Researcher: The target is bacterial 4-diphosphocytidyl-2-C-methyl-D-erythritol kinase.

Target sequence: MKEIVISSYSKINLILNILDRHEDGYHEIETIMQSINLADKVTISEEDKEEIKIECNNPQVPVHNRSLAYKSAEKILKKYKVGRGVKIKIDKNIPIAGGMAGGSANSAAILVGINRIFNLNLSNEDLREIGEELGMDIPFCIQNGTALALHKGEKIVHLPPITPPLWIIVINPGFKISTQWAYNNIDLRKTKKGRNNTEAMLVALKRGISGEIAKNLFNSFEELIIEKYPEVGRIKDKLVDAGALGTLMSGSGPTVFGIMQNKEEALKVYEKLKQQYKLIWLVHTI

Starting minibinder sequence: MRIIVPLPGGNELVIKARMKSEKRVRQFMDLVARLARKAAADPDGDDDGVEQLAEVAEIVLNDFFQSEDADPDDTVEVTLKKKRR

A model of the two together, with the target as the first chain:
């Protein structure tokens, strides 16, 4: 009986520009998304009966028939008339609602895994089209890596991997922020004044110099979120004081990351700060 | 096809491309339009800003043509044409 294990990588945003609102209520965005090696493990097994069974080691993750994981499996199985079922086990490590797209990453892993285990022979573009119908962050998570993402986030231009990899400290303060609330409260007049770094970041990424990448970090949500949730700002300060080359909140937050000079410095900072933060990781870009 | 994107200071970005797929042409034109909007948004751009836009255009458009979705026969050439002095 076939079984496959897929790593479900989280992402951070190196650039997140929130632009004008679309006619359907979604915002136009311009973002550089970057996968990191903090990942969930998604295990997919064949079932002879046409059933979808999902379990997760975190009770906060929904697994019912309206959940994103269930809908992802259901959509691809029905679309390609597979006639078989699956059992899906999610070993959750990515912080829930932390600005790192954990749920979208799981959805993408499910699509990729079902494609492989049943030999559907779908391209990444085919999988991205299915993912777009399920959520705007899912298309990036099909291929992972480094990408410029436009429109609602689904128009992806994949870029070469960052070479050498960036070493990063990730800290989650333990509370959740509603993405919808963040979009509803952002003042676009203020964010237009602060928005300017995408082009410089693209050049910095091509050069692969951690300090240049770090100095071009930008997130339109950050000012709003720090004003309401000052702990985000305090974490940024702690990372800078400890030696981070640059810091940023990922997505709508509250997860904060710091780019480190190299692996050796990242390890020192991690050991120092793990005494102060329970939800802290030493990671690198992939 | 040949596309000219005006840049500050009388400079131009000349993009020459050959593509087979209509879907890919639309995606390409969206990227070119983005570059044109960035250039128009900074009309006072100095020589360094012009060079940066040209470099970004080359990065983004070459990567688009080198992606796994691209037809191997498709081509792009990006040239910065500076104003003569």
């Amino acid at each position: 009986m076939k079984e496959i294990v897929i790593s479900s990588y989280s992402k951070i945003n190196l650039i997140l520009n929130i632009l004008d609102r679309h006619e359907d209520g979604y915002h136009e965005i311009e973002t550089i998304m970057q996968s990191i090696n903090l990942a969930d493990k998604v295990t997919i097994s064949e079932e002879d009966k046409e059933e979808i069974k999902i379990e997760c080691n975190n009770p906060q993750v929904p697994v019912h028939n309206r959940s994103l994981a269930y809908k992802s499996a259901e959509k691809i199985l029905k679309k390609y008339k597979v006639g078989r079922g699956v059992k899906i086990k999610i070993d959750k490590n990515i912080p829930i609602a932390g600005g790192m797209a954990g749920g979208s990453a799981n959805s993408a892993a499910i699509l990729v895994g079902i494609n492989r285990i049943f030999n559907l022979n779908l391209s990444n573009e085919d999988l991205r089209e299915i993912g777009e119908e399920l959520g705007m962050d899912i298309p990036f998570c099909i291929q992972n890596g480094t990408a410029l993402a436009l429109h609602k986030g689904e128009k992806i231009v994949h870029l070469p991997p960052i070479t050498p990899p960036l070493w990063i400290i990730v800290i989650n303060p333990g509370f959740k922020i509603s993405t919808q609330w963040a979009y509803n409260n952002i003042d676009l007049r203020k964010t237009k004044k602060g928005r300017n770094n995408t082009e410089a970041m693209l050049v910095a990424l091509k050069r692969g110099i951690s300090g240049e990448i770090a100095k071009n970090l930008f997130n339109s949500f950050e000012e709003l979120i720090i004003e309401k949730y000052p702990e985000v700002g305090r974490i940024k300060d702690k990372l800078v004081d400890a030696g981070a080359l640059g810091t940023l909140m990922s997505g709508s937050g509250p997860t904060v990351f710091g780019i480190m000079q190299n692996k050796e410095e990242a390890l020192k900072v991690y050991e120092k700060l793990k005494q102060q933060y329970k939800l802290i990781w030493l990671v690198h870009t992939i | 096809m040949r596309i000219i994107v005006p840049l500050p200071g009388g400079n131009e970005l000349v993009i020459k491309a050959r593509m087979k797929s209509e879907k890919r042409v639309r995606q390409f034109m969206d990227l070119v339009a983005r570059l044109a909007r960035k250039a128009a948004a900074d009309p006072d751009g100095d020589d360094d800003g012009v060079e940066q836009l040209a470099e970004v255009a080359e990065i983004v458009l070459n990567d688009f043509f080198q992606s796994e979705d691209a037809d191997p026969d498709d081509t792009v050439e990006v040239t910065l044409k500076k104003k003569r002095r």

Modeller: All structures and binding outcomes discussed here are computed predictions, not measurements.

Researcher: With the starting design as the baseline, what does D63->E in the binder's second helix do?

Modeller: It is predicted to improve binding greatly, and becomes the baseline. Both aspartate and glutamate rest against target loop residues L159 and P160, while binder V60 gains a contact with target V157. Glutamate keeps the charge but suits a helix better, so it may help this helix settle against the target.

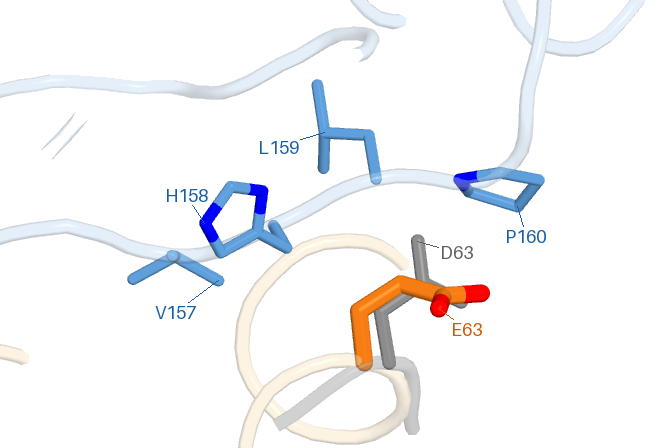
D63->E, with the old side chain in gray, the new one in orange and target residues V157, H158, L159 and P160 in blue. Here and below, any dashes link polar atoms that lie close in one sampled model; a bond that most other predictions lack is treated as absent in the text.

Researcher: What about Q52->L, earlier in that helix?

Modeller: This variant is predicted to impair binding, so Q52 stays. Leucine lies against target E199 as glutamine does, but binder V56 loses touch with target L202. A polar amide is probably a better neighbour for the charged E199 than a hydrocarbon is.

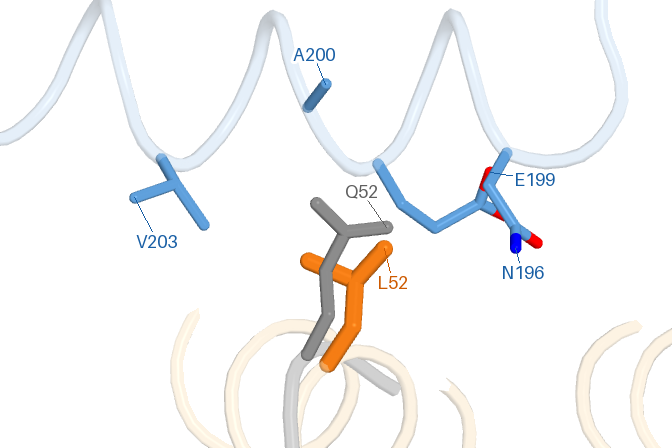
Q52->L beside target N196, E199, A200 and V203.

Researcher: How does Q66->A, also in the second helix, fare?

Modeller: Predicted binding improves, and A66 joins E63 in the baseline. Neither side chain makes a lasting contact with the target, so the contacts don't explain the gain. Alanine's preference for helices could help indirectly.

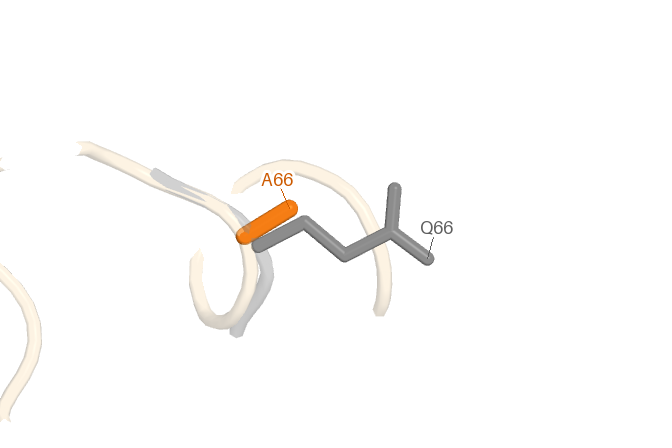
Q66->A, with no target residue near enough to be drawn.

Researcher: And V56->K, in the same helix?

Modeller: It is predicted to impair binding severely, and V56 is kept. Valine nestles against target E199 and L202, whereas with lysine the binder cannot be placed reliably on the target. Pairing with E199 might seem possible, but a long, charged side chain probably fits poorly in a spot beside the nonpolar L202.

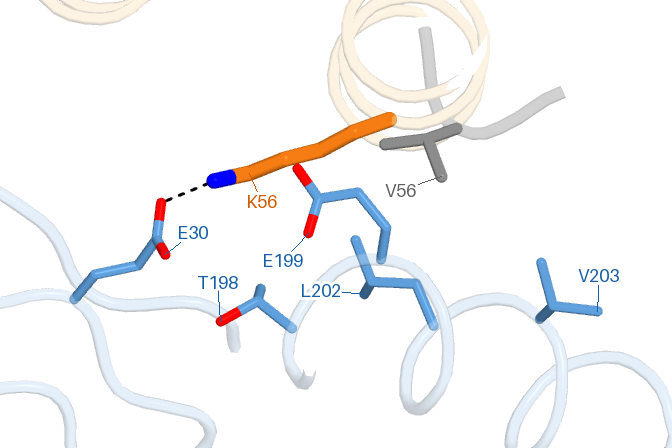
V56->K among target E30, T198, E199, L202 and V203.

Researcher: Moving to the binder's first helix, what happens with L31->V?

Modeller: A large impairment of binding is predicted, so leucine remains. L31 presses against V157 on a target strand, which valine only grazes. Binder R34 also shifts its salt bridging from target E28 to target E30 and E199. Both side chains are hydrophobic, so the likely problem is reach, since valine is a carbon shorter.

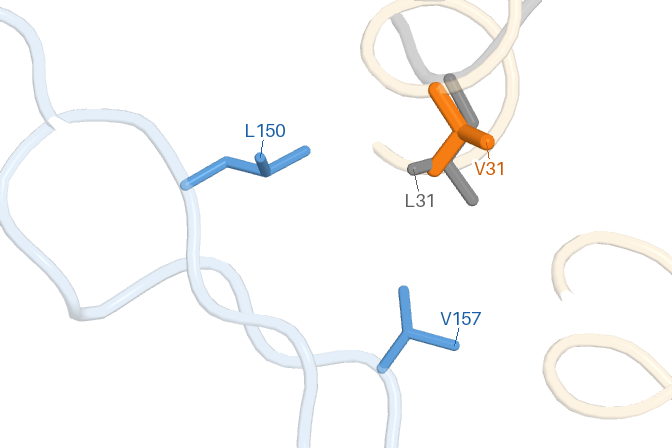
L31->V facing target L150 and V157.

Researcher: What does F64->Y do in the second helix?

Modeller: Predicted binding is about the same, and the baseline keeps F64. Either ring lies on target V157, though the variant loses the packing of binder E68 against target N124. The shared aromatic ring seems to supply the contact, with no evident benefit from the hydroxyl.

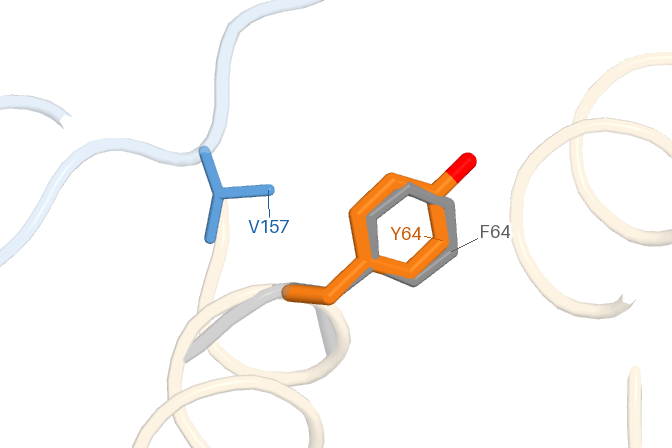
F64->Y next to target V157.

Researcher: How about I59->K, in that helix too?

Modeller: This mutation is predicted to impair binding sharply and is not carried forward. Isoleucine leans on K206 in a target helix, while the lysine variant has no dependable bound arrangement. Isoleucine can lie along the hydrocarbon stem of K206, whereas a second lysine may bring two positive charges together.

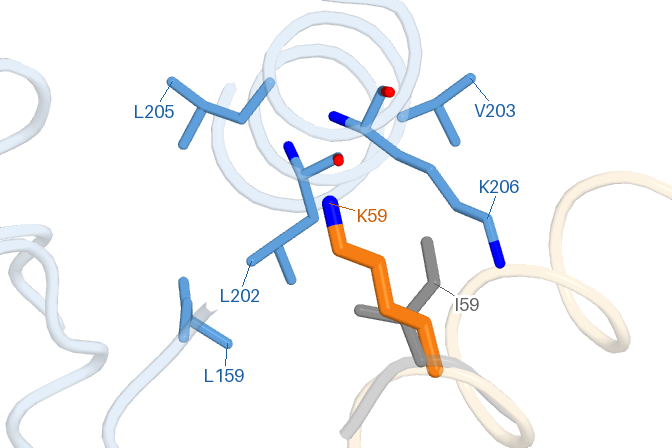
I59->K, with the variant overlaid on the earlier design's pose, near target L159, L202, V203 and K206.

Researcher: What comes of R34->W in the first helix?

Modeller: It is predicted to improve binding, so the baseline now carries W34, E63 and A66. Arginine forms a salt bridge with target E28 and touches L150. Tryptophan gives up that bridge, but spreads over target E30, L148 and L150 and hydrogen bonds to E30. Binder K38 also gains a hydrogen bond to the backbone of target R195. The indole plausibly suits this mixed strand surface, offering a broad face to the leucines and an NH to the glutamate.

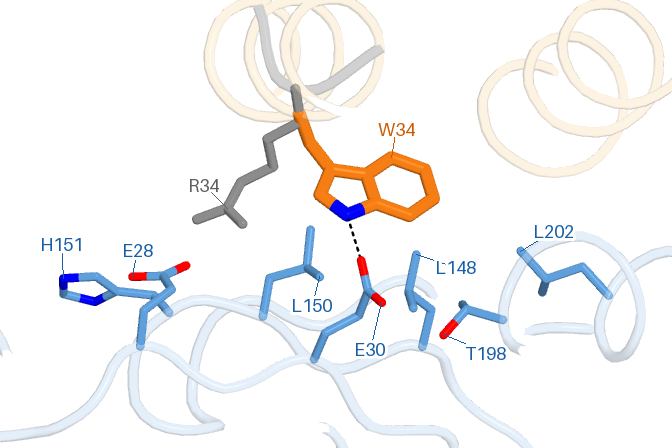
R34->W with target residues including E28, E30, L148 and L150.

Researcher: And E68->S, in the binder loop after the second helix?

Modeller: Modelled binding hardly changes, and E68 stays. Glutamate touches target N124 and hydrogen bonds to it, while serine has no persistent partner on the target. That suggests the N124 contact contributes little.

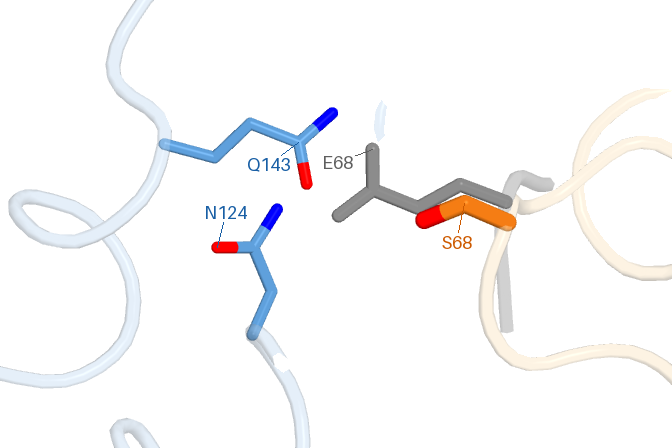
E68->S near target N124 and Q143.

Researcher: Back at binder position 59, what does I59->Y give?

Modeller: Binding is predicted to stay level, so I59 is retained. In this baseline isoleucine meets target V203 and K206, while tyrosine covers L159, P160, L202 and K206. Binder E55 gains a salt bridge to target K206 and binder V60 reaches target L202, but binder K38 loses its bond to the target's R195 backbone. The gains and losses may cancel. Set beside the lysine result, this suggests the site accepts bulk more readily than positive charge.

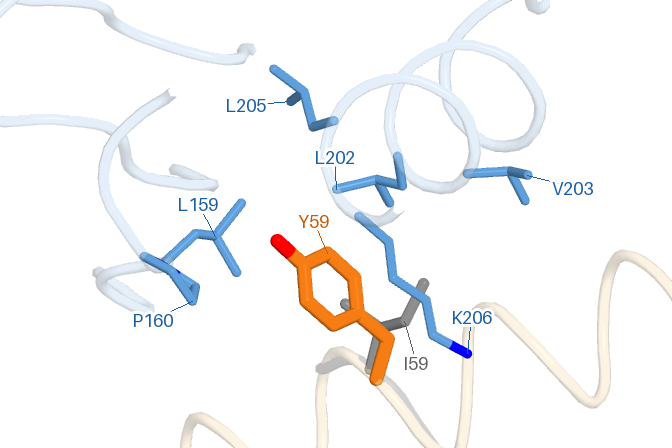
I59->Y alongside target L159, P160, L202, V203 and K206.

Researcher: What about D30->E in the first helix?

Modeller: No real change in binding is predicted, and D30 stays. The binder's new glutamate preserves aspartate's salt bridge to target K155 and also lies against that lysine. The extra length apparently adds little to an existing charge pair.

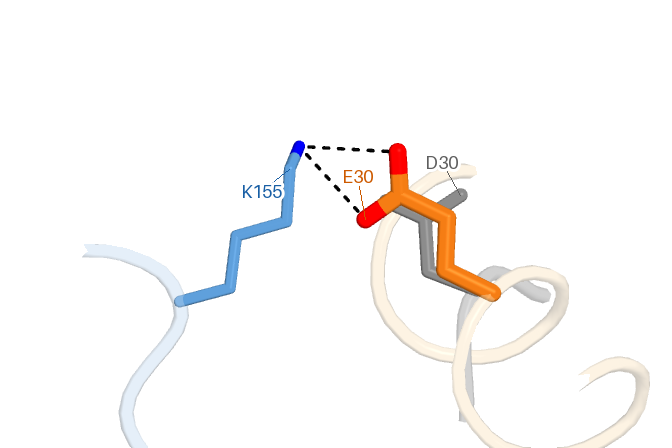
D30->E opposite target K155.

Researcher: How does R37->M, further along that helix, compare?

Modeller: It roughly matches the baseline in predicted binding and is not adopted. Arginine only brushes target E28, and methionine only brushes target E30. The position seems too peripheral for this loss of charge to matter.

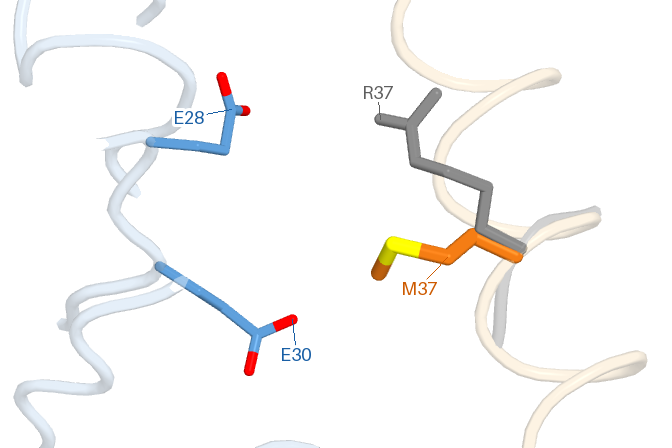
R37->M near target E28 and E30.

Researcher: Returning to binder position 63, what does E63->S do?

Modeller: Predicted binding is essentially unchanged, so E63 remains. Serine keeps the contact with target L159 but loses P160. Glutamate's length and charge thus look dispensable in this baseline, and the earlier gain may owe more to removing aspartate than to adding glutamate. The contacts don't settle why.

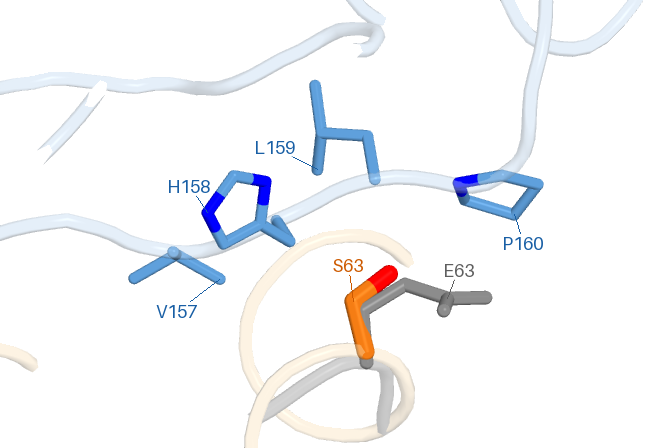
E63->S beside target V157, H158, L159 and P160.

Researcher: And Q27->R in the first helix?

Modeller: The predicted effect on binding is neutral, and Q27 is kept. Glutamine scarcely reaches target E125, while the longer arginine hydrogen bonds to the backbone of target I156. Binder K38 loses its own bond to the backbone of target R195, which may offset the new one.

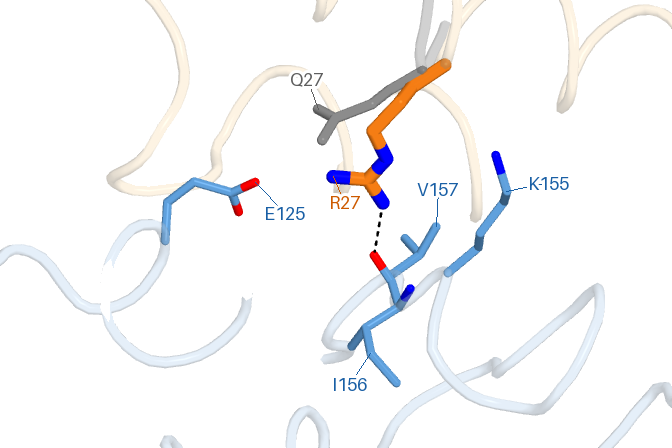
Q27->R with target E125, K155, I156 and V157.

Researcher: What happens with D30->P in that helix?

Modeller: Expected binding holds steady, and the baseline is unchanged. Proline rests against target K155 but cannot form aspartate's salt bridge, so that bridge appears optional. Proline often disrupts helices, and the contacts don't explain why it is tolerated here.

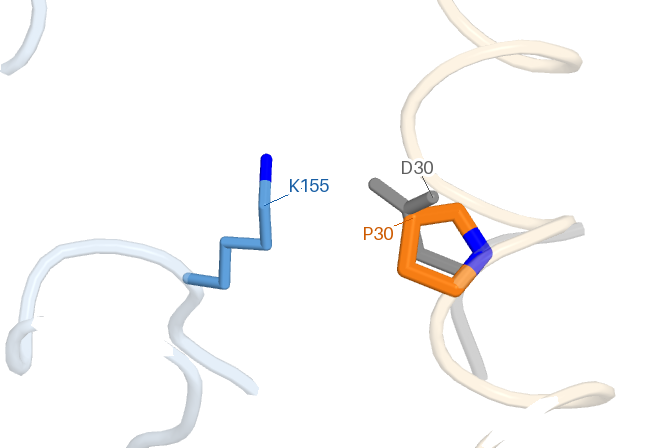
D30->P next to target K155.

Researcher: And D30->Y at the same position?

Modeller: It too leaves predicted binding about where it is, so D30 stays. Tyrosine trades the salt bridge for a hydrogen bond to target E28 and contacts with target L150, H151 and K155. With such different side chains faring alike, this position seems permissive, and a wider footprint brings no clear benefit.

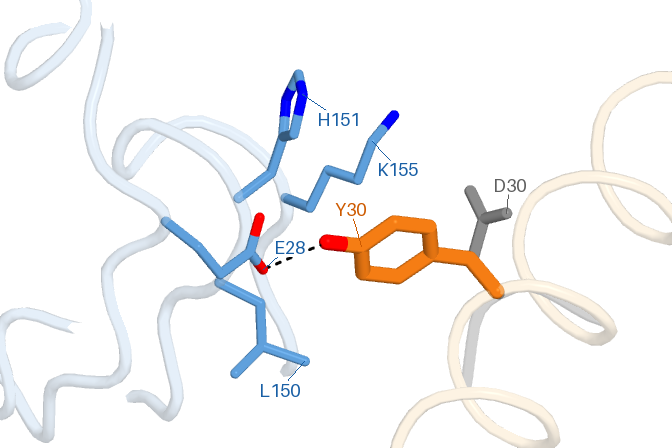
D30->Y among target E28, L150, H151 and K155.

Researcher: What does E68->D do in the binder's loop?

Modeller: Computed binding is much the same, and E68 is retained. Aspartate keeps the charge but loses both the hydrogen bond and the packing with target N124, presumably because it is shorter. As with serine, the loss carries no evident cost.

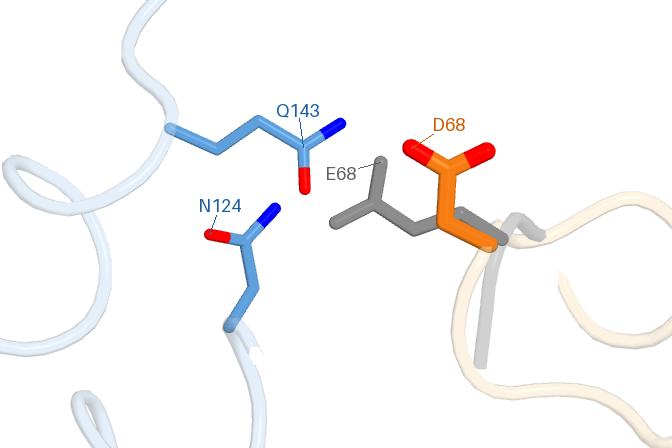
E68->D near target N124 and Q143.

Researcher: Which design comes out best overall?

Modeller: The one carrying R34->W + D63->E + Q66->A. It is predicted to improve binding greatly over the start, and its interface is modelled with confidence.

Final sequence: MRIIVPLPGGNELVIKARMKSEKRVRQFMDLVAWLARKAAADPDGDDDGVEQLAEVAEIVLNEFFASEDADPDDTVEVTLKKKRR

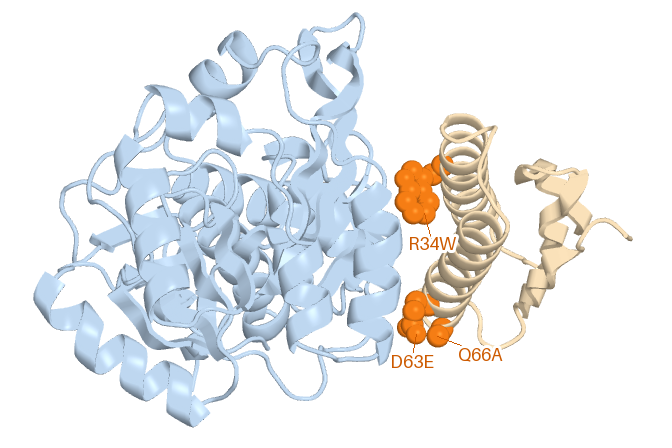
The whole final complex, with the target in pale blue, the binder in pale orange and the side chains that differ from the start as orange spheres.

Researcher: So what does this target want from a binder?

Modeller: The predictions favor hydrophobic coverage of two neighbouring surfaces. On the target's strands, binder L31, V60 and F64 gather around V157, while binder W34 covers L148 and L150 and hydrogen bonds to target E30. Position 31 favors leucine's reach, position 34 favors tryptophan over arginine, and position 64 accepts phenylalanine or tyrosine. On the target's helix, binder V56 meets E199 and L202, and binder I59 meets V203 and K206. A compact nonpolar side chain suits 56, while 59 also has room for an aromatic ring.

Around that core, the predictions favor polar glutamine over leucine at binder position 52, glutamate or serine at 63, and alanine over glutamine at 66. Binder K23 pairs with target E125 and E129, and binder K38 with target E30 and E199, though no variant tests their worth. Binder positions 27, 30, 37 and 68 tolerate the mutations tried, even when hydrogen bonds or salt bridges come and go.

For predicted binding, the choices to avoid are lysine at binder positions 56 or 59, valine at 31, aspartate at 63 and, less severely, leucine at 52.